# Reviewing edits to a minibinder against Cas9

Target, a sequence from the CRISPR-associated endonuclease Cas9 of Mycoplasmatota: MEISKEFAIRFWEAIYGREELVFDCFGTQIYKEDYGNTTLKRQTAKGESSYYGWTIDHILPISKGGDNSLNNLKVMHWLNNKEKSDKTSFIIDDVEYEVYKCKMGIDGYRGYGIQEKNTKKRVDWKARLKKHF

Starting binder, 90 residues: NDKEFLKKLLKALKKAVKDEKEDKQEEVENPKISYVNAVQGVIQKNLKVSEEKFLKLSEASLAIVDLNDGITPEEFAEEILKIVKEILKQ

Modelled complex:
């Protein structure tokens, strides 16, 4: 089952609140209105054009046993999602990342995260900064 | 007994959300996501629903926490049970 736009927008709002322009989990800027858009370019402050389209990514791919639990979903720039693809190890901006299994959540629920392979620095910790602004 | 099942389900939902509220530690990165994840866990443990229905429940759950700042664990669990009842009718 494919994730709907309505779901994706609700998920964005749960993470980023009312923000329209934010960073995805890899530090790439995304624009809320550009969900699923791979063709629209917008100018940066320097006059350069860039893509701001994004999707919902399954951290552990469905093909590898992932599910649609919120702990397995990430808001991700479409190009970063393309690089990750259905892999559990991948490179973005010369940094190697891996999918890792989160420790058990409340009442036995489990999820997955993304971390830098060498440092084990978790990617997910940045998303929480937007909730209350 | 469907009434007894729903009572047990509501109790489990209330406990999961209450425990999540009280366990705000460094591991909880987004409280709204954490509440919905807790509910998802209870649903997956106690119900067999299609992926389509699971996504619908998840979307509705996110809407509830987004629209109701300050919702209590008990109130949230009760709203989730209403959604579960609607989804089970489909």
């Amino acid at each position: 089952m494919e994730i709907s736009k309505e779901f994706a927008i609700r998920f964005w709002e749960a993470i980023y609140g009312r923000e329209e322009l934010v960073f995805d989990c890899f530090g790439t800027q995304i624009y809320k209105e550009d969900y699923g858009n791979t063709t629209l370019k917008r100018q940066t402050a320097k006059g350069e054009s860039s893509y701001y389209g994004w999707t919902i990514d399954h951290i552990l791919p469905i093909s590898k046993g992932g599910d649609n639990s919120l702990n397995n979903l990430k808001v991700m720039h479409w190009l970063n999602n393309k690089e990750k693809s259905d892999k559990t190890s991948f490179i973005i901006d010369d940094v190697e990342y891996e999918v890792y299994k989160c420790k058990m959540g409340i009442d036995g629920y489990r999820g997955y995260g993304i971390q830098e392979k060498n440092t084990k620095k978790r990617v997910d910790w940045k998303a929480r900064l937007k909730k209350h602004f | 007994n469907d009434k007894e099942f729903l009572k047990k389900l509501l109790k489990a939902l209330k406990k999961a959300v209450k425990d999540e509220k009280e366990d705000k530690q460094e591991e909880v990165e987004n409280p709204k996501i954490s509440y919905v994840n807790a509910v998802q866990g209870v649903i997956q443990k106690n119900l067999k629903v299609s992926e389509e229905k699971f996504l619908k429940l998840s979307e509705a759950s996110l809407a509830i926490v987004d629209l109701n700042d300050g919702i209590t664990p008990e109130e949230f669990a009760e709203e989730i049970l209403k959604i579960v009842k609607e989804i089970l009718k489909q």

The site combines a target helix bearing Phe7, Arg10, Phe11 and Ala14 with loops around Leu70 and Ile106. The binder meets it mainly through helices 2 and 3 and the loop before helix 2. All structures and outcomes here are computed, with no measured affinities behind them. Each mutant is compared with the parent, the best design up to that point.

## Glu29Ser + Asn30Ser

When Glu29Ser + Asn30Ser is introduced, the predicted complex is much tighter. In the binder's loop, Glu29 lies against target Trp125 but near the acidic Asp124, whereas Ser29 makes no lasting contact. Ser30 keeps Asn30's hydrogen bond to the target's Ala14 backbone. Relief of charge repulsion may help, though the binder also repositions and neither edit is tested alone. This mutant becomes the parent.

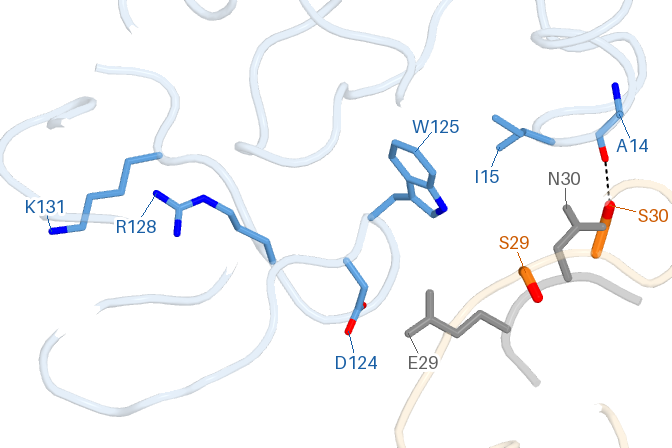
Glu29Ser + Asn30Ser near target Ala14, Asp124 and Trp125, with old side chains gray, new ones orange and target residues blue. These views use one predicted model apiece and draw its polar contacts as dashes; some don't hold up in repeat predictions, and the text doesn't count them.

## Asp19Leu + Asn37Val

Provided Asp19Leu + Asn37Val is present, the binder's hold is expected to tighten. Position 19, in helix 1, only grazes target Gly105 and Ile106 either way. In helix 2, Val37 trades Asn37's hydrogen bonds to the target backbone for packing against Leu70, Asn71 and Ile106. A nonpolar side chain plausibly suits these largely greasy neighbors, but the credit is shared. Both edits carry forward.

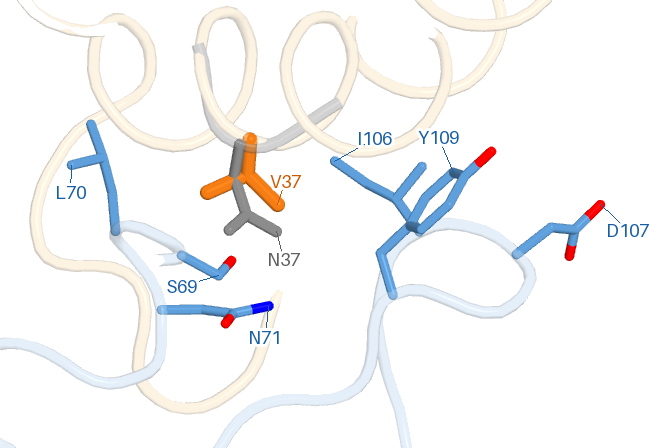
Asn37Val among target Leu70, Asn71 and Ile106.

## Glu51Val

Computed for Glu51Val: much weaker binding. Glu51, in binder helix 3, hydrogen-bonds to target Asn68; valine cannot, and rests against Met1 instead. The binder moves, and its loop loses links to target Arg122 and Trp125, suggesting that the polar contact helps set its orientation. Glu51 stays.

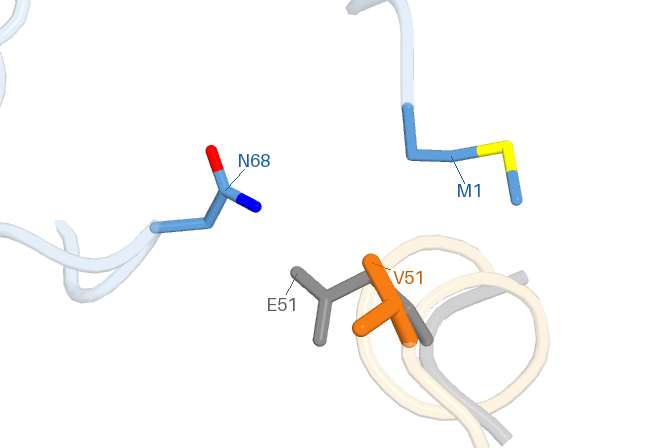
Glu51Val beside target Met1 and Asn68.

## Val42Leu

Summary for Val42Leu: a neutral change in predicted binding. Val42, in binder helix 2, only skims target Tyr109, and leucine finds no consistent partner. The extra bulk seems to have nothing to fill, and the parent is retained.

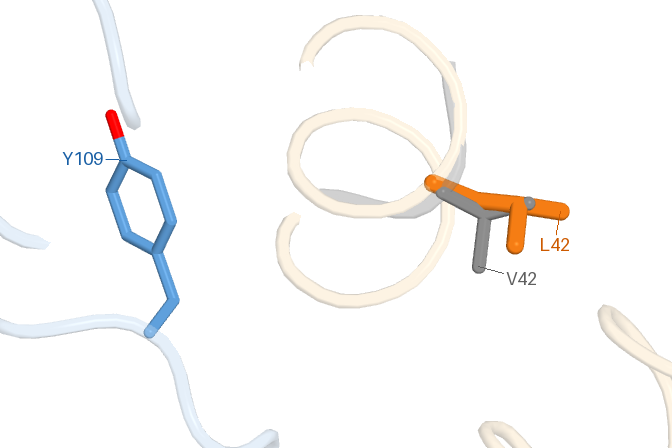
Val42Leu near target Tyr109.

## Ile33Ala + Gln40Ser

Ile33Ala + Gln40Ser vs. the parent in predicted binding: a large advantage to the parent. In helix 2, Ile33 covers target Phe11, Ala14, Ile15 and Leu70, while Gln40 hydrogen-bonds to the backbone of Asn68 and Leu70. The mutant cannot be placed reliably on the target. Shortening both side chains probably removes too much support, and the pair is dropped.

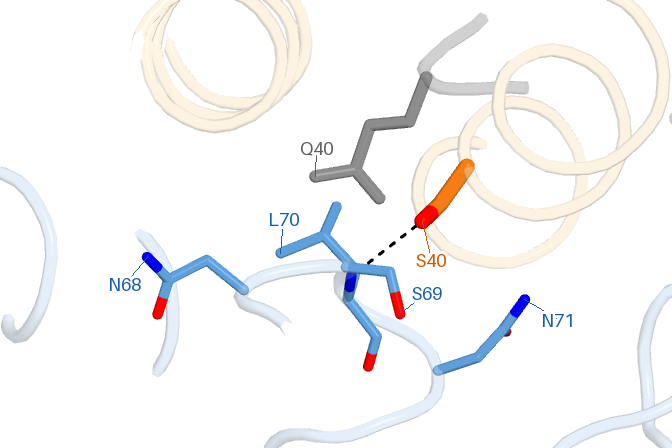
Gln40Ser beside the target loop from Asn68 to Asn71.

## Val37Asn + Gln40Asn

When Val37Asn + Gln40Asn is introduced, the modelled complex is far weaker. Binder Asn37 regains a hydrogen bond to the target's Asn71 backbone but loses Ile106. Asn40, a carbon shorter than glutamine, gives up its backbone hydrogen bonds and scarcely reaches target Leu70. Either loss could be responsible, and neither edit is kept.

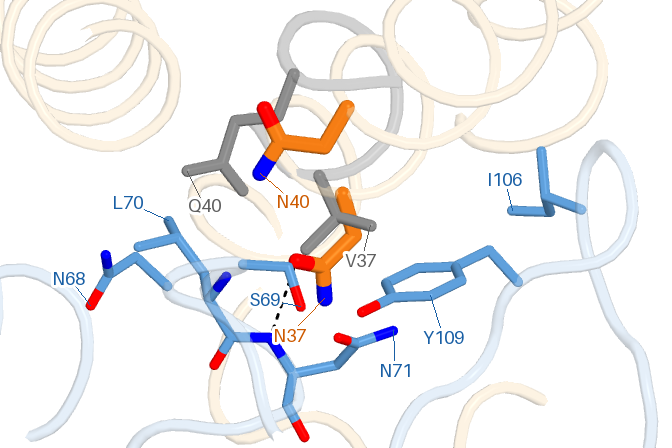
Val37Asn + Gln40Asn with target Asn68, Leu70, Asn71 and Ile106.

## Ile33Val

Provided Ile33Val is present, the binder's predicted hold tightens. Valine keeps target Phe11 and Leu70 while releasing Ala14 and Ile15. Elsewhere, binder Glu20 gains a salt bridge to target Lys126, and binder Lys45 a hydrogen bond to the Asp107 backbone. A smaller, still hydrophobic side chain may let helix 2 settle more comfortably. This mutant is the new parent.

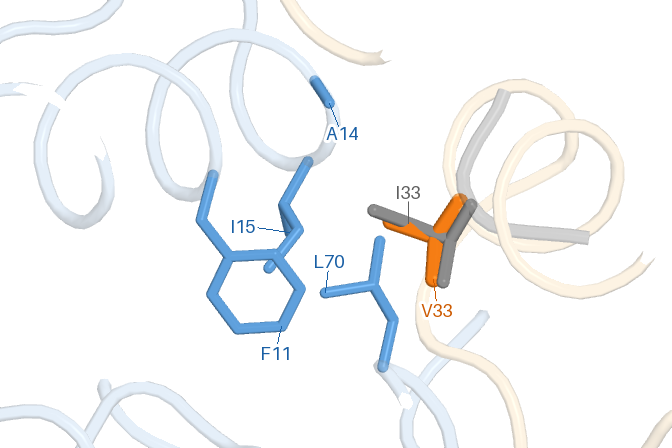
Ile33Val with target Phe11, Ala14, Ile15 and Leu70.

## Gln25Tyr + Ala38Thr

Computed for Gln25Tyr + Ala38Thr: much weaker binding. Both binder positions lie against target Ile106. Tyr25, in the loop, keeps that contact and adds a backbone hydrogen bond to target Lys126, but Thr38 in helix 2 nearly loses it. Binder Gln40 also lets go of target Asn68. Added bulk may disturb the seating, and both edits are discarded.

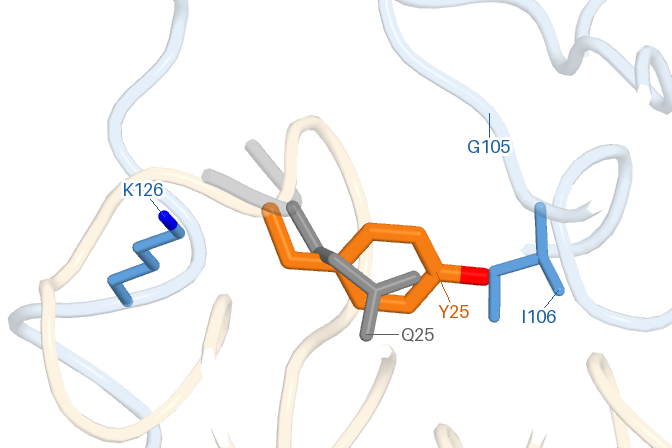
Gln25Tyr near target Gly105, Ile106 and Lys126.

## Gln40Glu

Summary for Gln40Glu: a large predicted setback. Glutamate retains hydrogen bonds to target Ser69 and the Leu70 backbone but loses the one to the Asn68 backbone. It has glutamine's length without its amide donor, so it probably cannot satisfy a backbone carbonyl here. With the serine and asparagine mutants, this suggests a need for both reach and a donor. Gln40 stays.

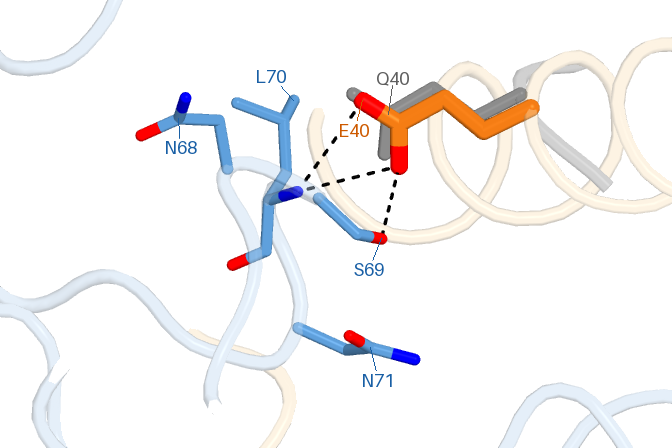
Gln40Glu with target Asn68, Ser69 and Leu70.

## Gln44Ser

Gln44Ser vs. the parent in predicted binding: a tie. Gln44, in binder helix 2, brushes target Asp67 and Tyr109, while serine forms a hydrogen bond to Tyr109. A bond at the rim may do little more than replace one to water. The edit is not adopted.

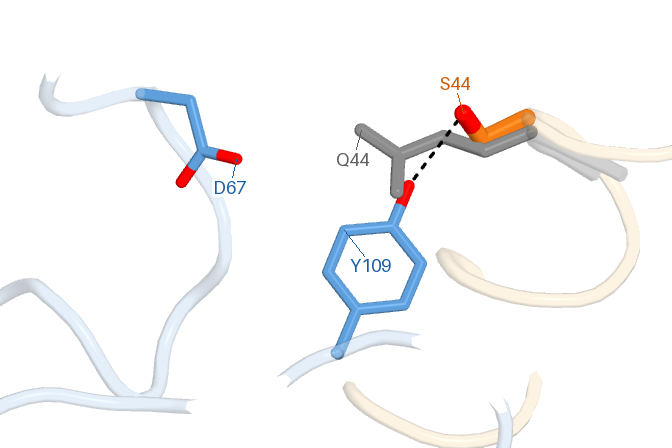
Gln44Ser near target Asp67 and Tyr109.

## Ser58Arg

When Ser58Arg is introduced, the predicted complex is far weaker. Ser58, in binder helix 3, sits against target Phe7, and with arginine no dependable binding arrangement emerges. A long, charged side chain likely has no room against this aromatic ring. Serine remains.

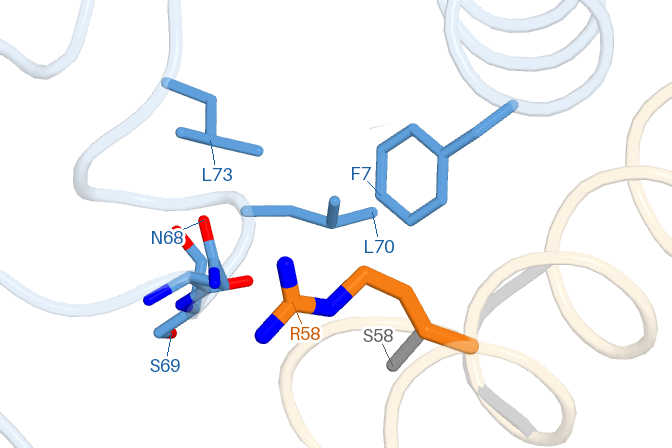
Ser58Arg laid onto the parent's pose, near target Phe7, Asn68 and Leu70.

## Val28Ile + Glu59Gln

Provided Val28Ile + Glu59Gln is present, the binder's hold is expected to loosen greatly. Loop residue 28 leaves target Asn71 and merely grazes Lys126. In helix 3, Gln59 stays against target Glu6 and Phe7 and adds hydrogen bonds to Ser4 and Glu6. The binder's loop also loses target Arg122 and Ile15, which may outweigh those gains, though the edits cannot be separated. The parent stands.

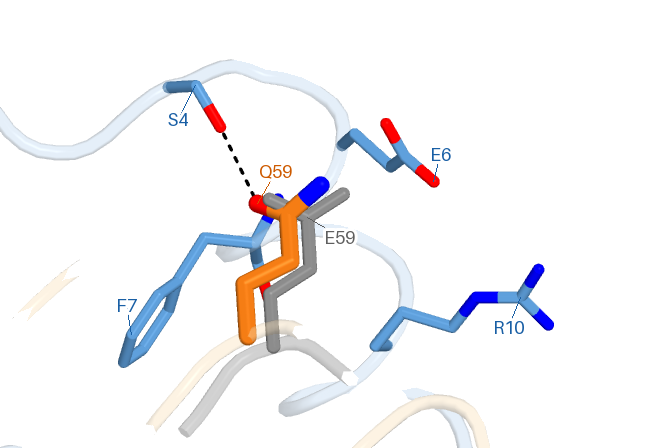
Glu59Gln with target Ser4, Glu6 and Phe7.

## Ser34Trp

Computed for Ser34Trp: weaker binding. Tryptophan in helix 2 turns serine's glancing contact with target Ile106 into real packing. However, binder Val33 leaves target Phe11, and binder Glu20 and Asp23 lose salt bridges to Lys126. The large ring may wedge the surfaces apart, and it is not kept.

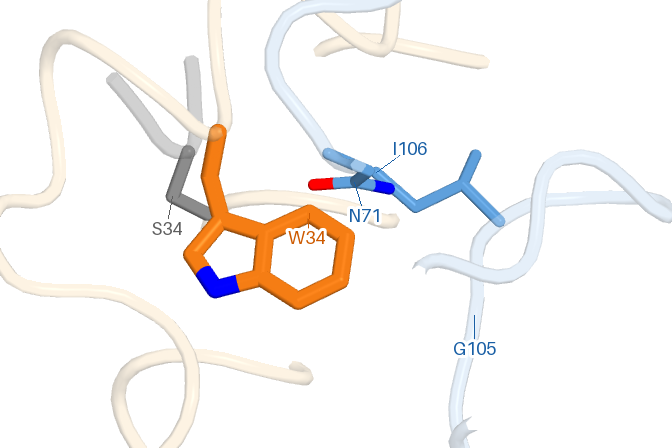
Ser34Trp near target Asn71, Gly105 and Ile106.

## Glu27Asp

Summary for Glu27Asp: a neutral change in computed binding. Glu27, in the binder's loop, lies against target Cys102. Aspartate keeps that contact, reaches Gly111 and hydrogen-bonds with Asn71 and Lys74. The richer contacts do not explain the unchanged outcome. Glu27 is retained.

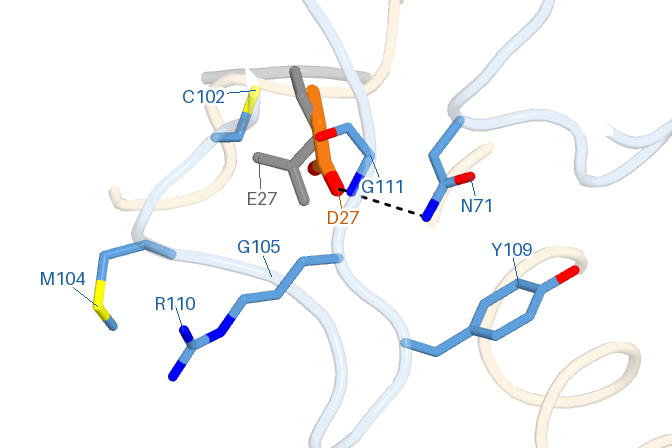
Glu27Asp with target Asn71, Cys102 and Gly111.

## Lys45Arg

Lys45Arg vs. the parent in predicted binding: about even. Lys45, in binder helix 2, hydrogen-bonds to the target's Asp107 backbone, whereas arginine has no persistent partner. That bond therefore seems dispensable, at least while the positive charge remains. The parent is unchanged.

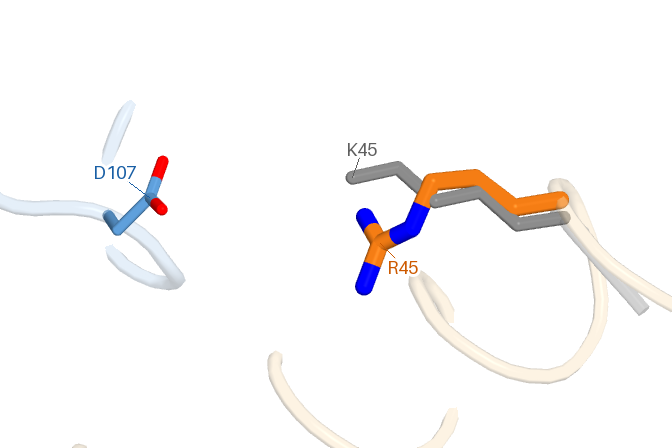
Lys45Arg near target Asp107.

## Ser30Ala + Ala38Glu

When Ser30Ala + Ala38Glu is introduced, the modelled complex is much weaker. Binder Ala30 lacks the hydroxyl that bonds to the target's Ala14 backbone. Glu38 still meets target Ile106, but sets a charge against a hydrophobic side chain. The salt bridges to target Lys126 also disappear. Either edit could be costly, and both are dropped.

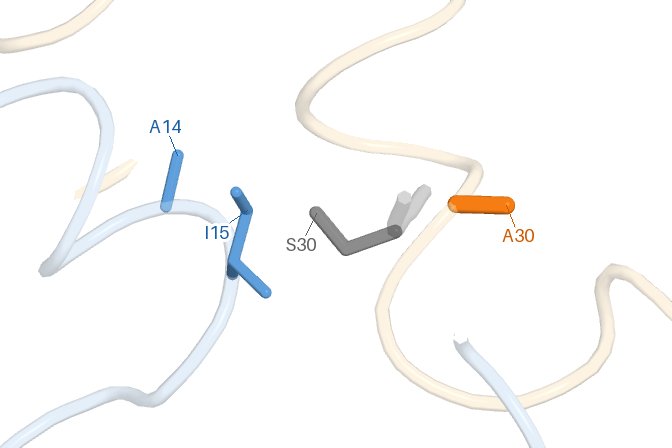
Ser30Ala beside target Ala14 and Ile15.

## Val33Gln + Lys45Asn

Provided Val33Gln + Lys45Asn is present, the binder's predicted hold loosens sharply. No convincing complex emerges, so the new contacts are unknown. Glutamine replaces the valine that covers target Phe11 and Leu70, and asparagine replaces the lysine that reaches Asp107. Since Lys45Arg loses that bond harmlessly, a polar group on the hydrophobic patch is the likelier cause, though unproven. Neither edit carries forward.

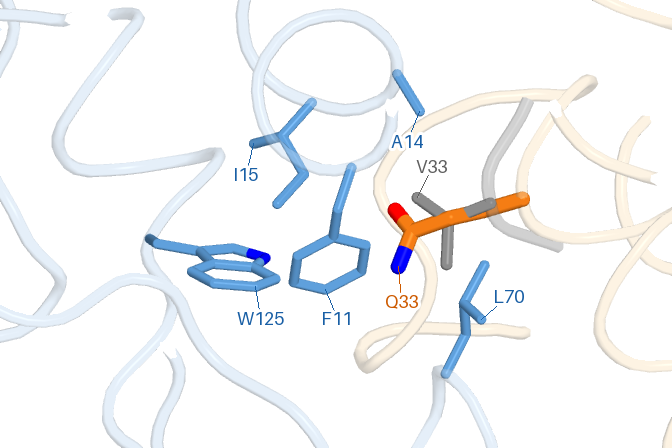
Val33Gln with target Phe11, Ala14 and Leu70.

## Asp66Asn

Computed for Asp66Asn: tighter binding. Asp66, in binder helix 3, sits against the similarly charged target Glu13; its salt bridge to Arg10 comes and goes among mutants and is absent in the parent. Asparagine lies against Glu13 and Ala14 and hydrogen-bonds to the backbone of Arg10 and Ala14. Removing repulsion while adding a donor probably accounts for the gain. This mutant becomes the parent.

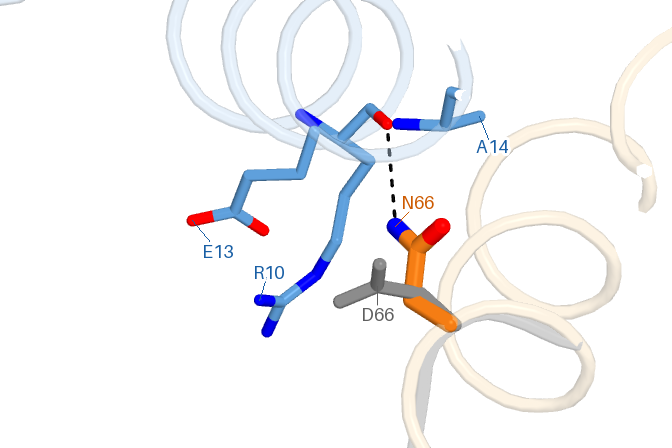
Asp66Asn with target Arg10, Glu13 and Ala14.

## Leu62His

Summary for Leu62His: a large predicted setback. Leu62, in binder helix 3, nestles among target Phe7, Arg10, Phe11 and Leu70. With histidine, the binder finds no well-defined position. A rigid, polar ring probably fits this mostly nonpolar hollow poorly, and leucine stays.

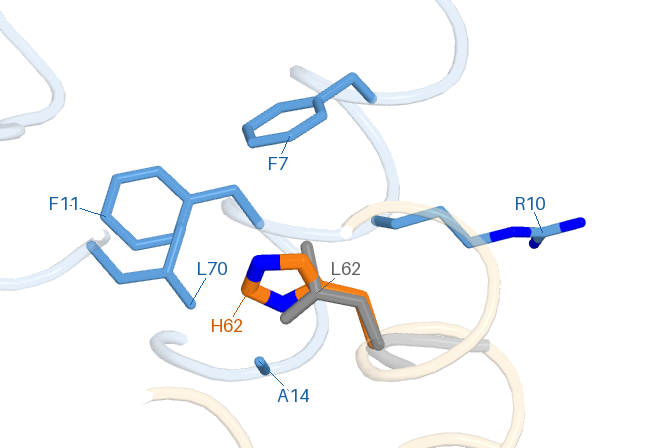
Leu62His laid onto the parent's pose, among target Phe7, Arg10, Phe11 and Leu70.

## The resulting design

The best design carries Asp19Leu + Glu29Ser + Asn30Ser + Ile33Val + Asn37Val + Asp66Asn. It is predicted to bind far better than the starting binder, with a confidently modelled interface.

Final binder: NDKEFLKKLLKALKKAVKLEKEDKQEEVSSPKVSYVVAVQGVIQKNLKVSEEKFLKLSEASLAIVNLNDGITPEEFAEEILKIVKEILKQ

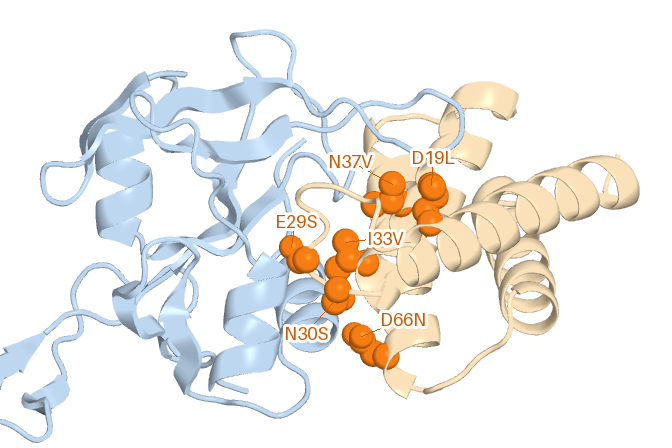
The whole final complex, with the target pale blue, the binder pale orange and side chains that differ from the start as orange spheres.

## What this target wants

The predictions favor compact hydrophobic side chains over the target's Phe7, Phe11 and Leu70: leucine at binder position 62 and valine at 33, with a small residue at 58. Valine at 37 bridges to target Ile106, although its support comes from paired edits.

Around that center, they favor well-placed polar groups. Binder Gln40 reaches the backbone of target Asn68 and Leu70, Glu51 engages Asn68, and Asn66 bonds to the backbone of Arg10 and Ala14. Ser30 also reaches the Ala14 backbone, but is never varied alone. Binder positions 27, 42, 44 and 45 tolerate the substitutions tried without a predicted gain.

The predictions argue against acidic residues beside target Glu13 and, less certainly, Asp124. They also disfavor a charge at binder position 40, polar groups in the hydrophobic center, and bulk at 34, 58 and possibly 38. An added contact tends not to help when it displaces others that already seat the binder.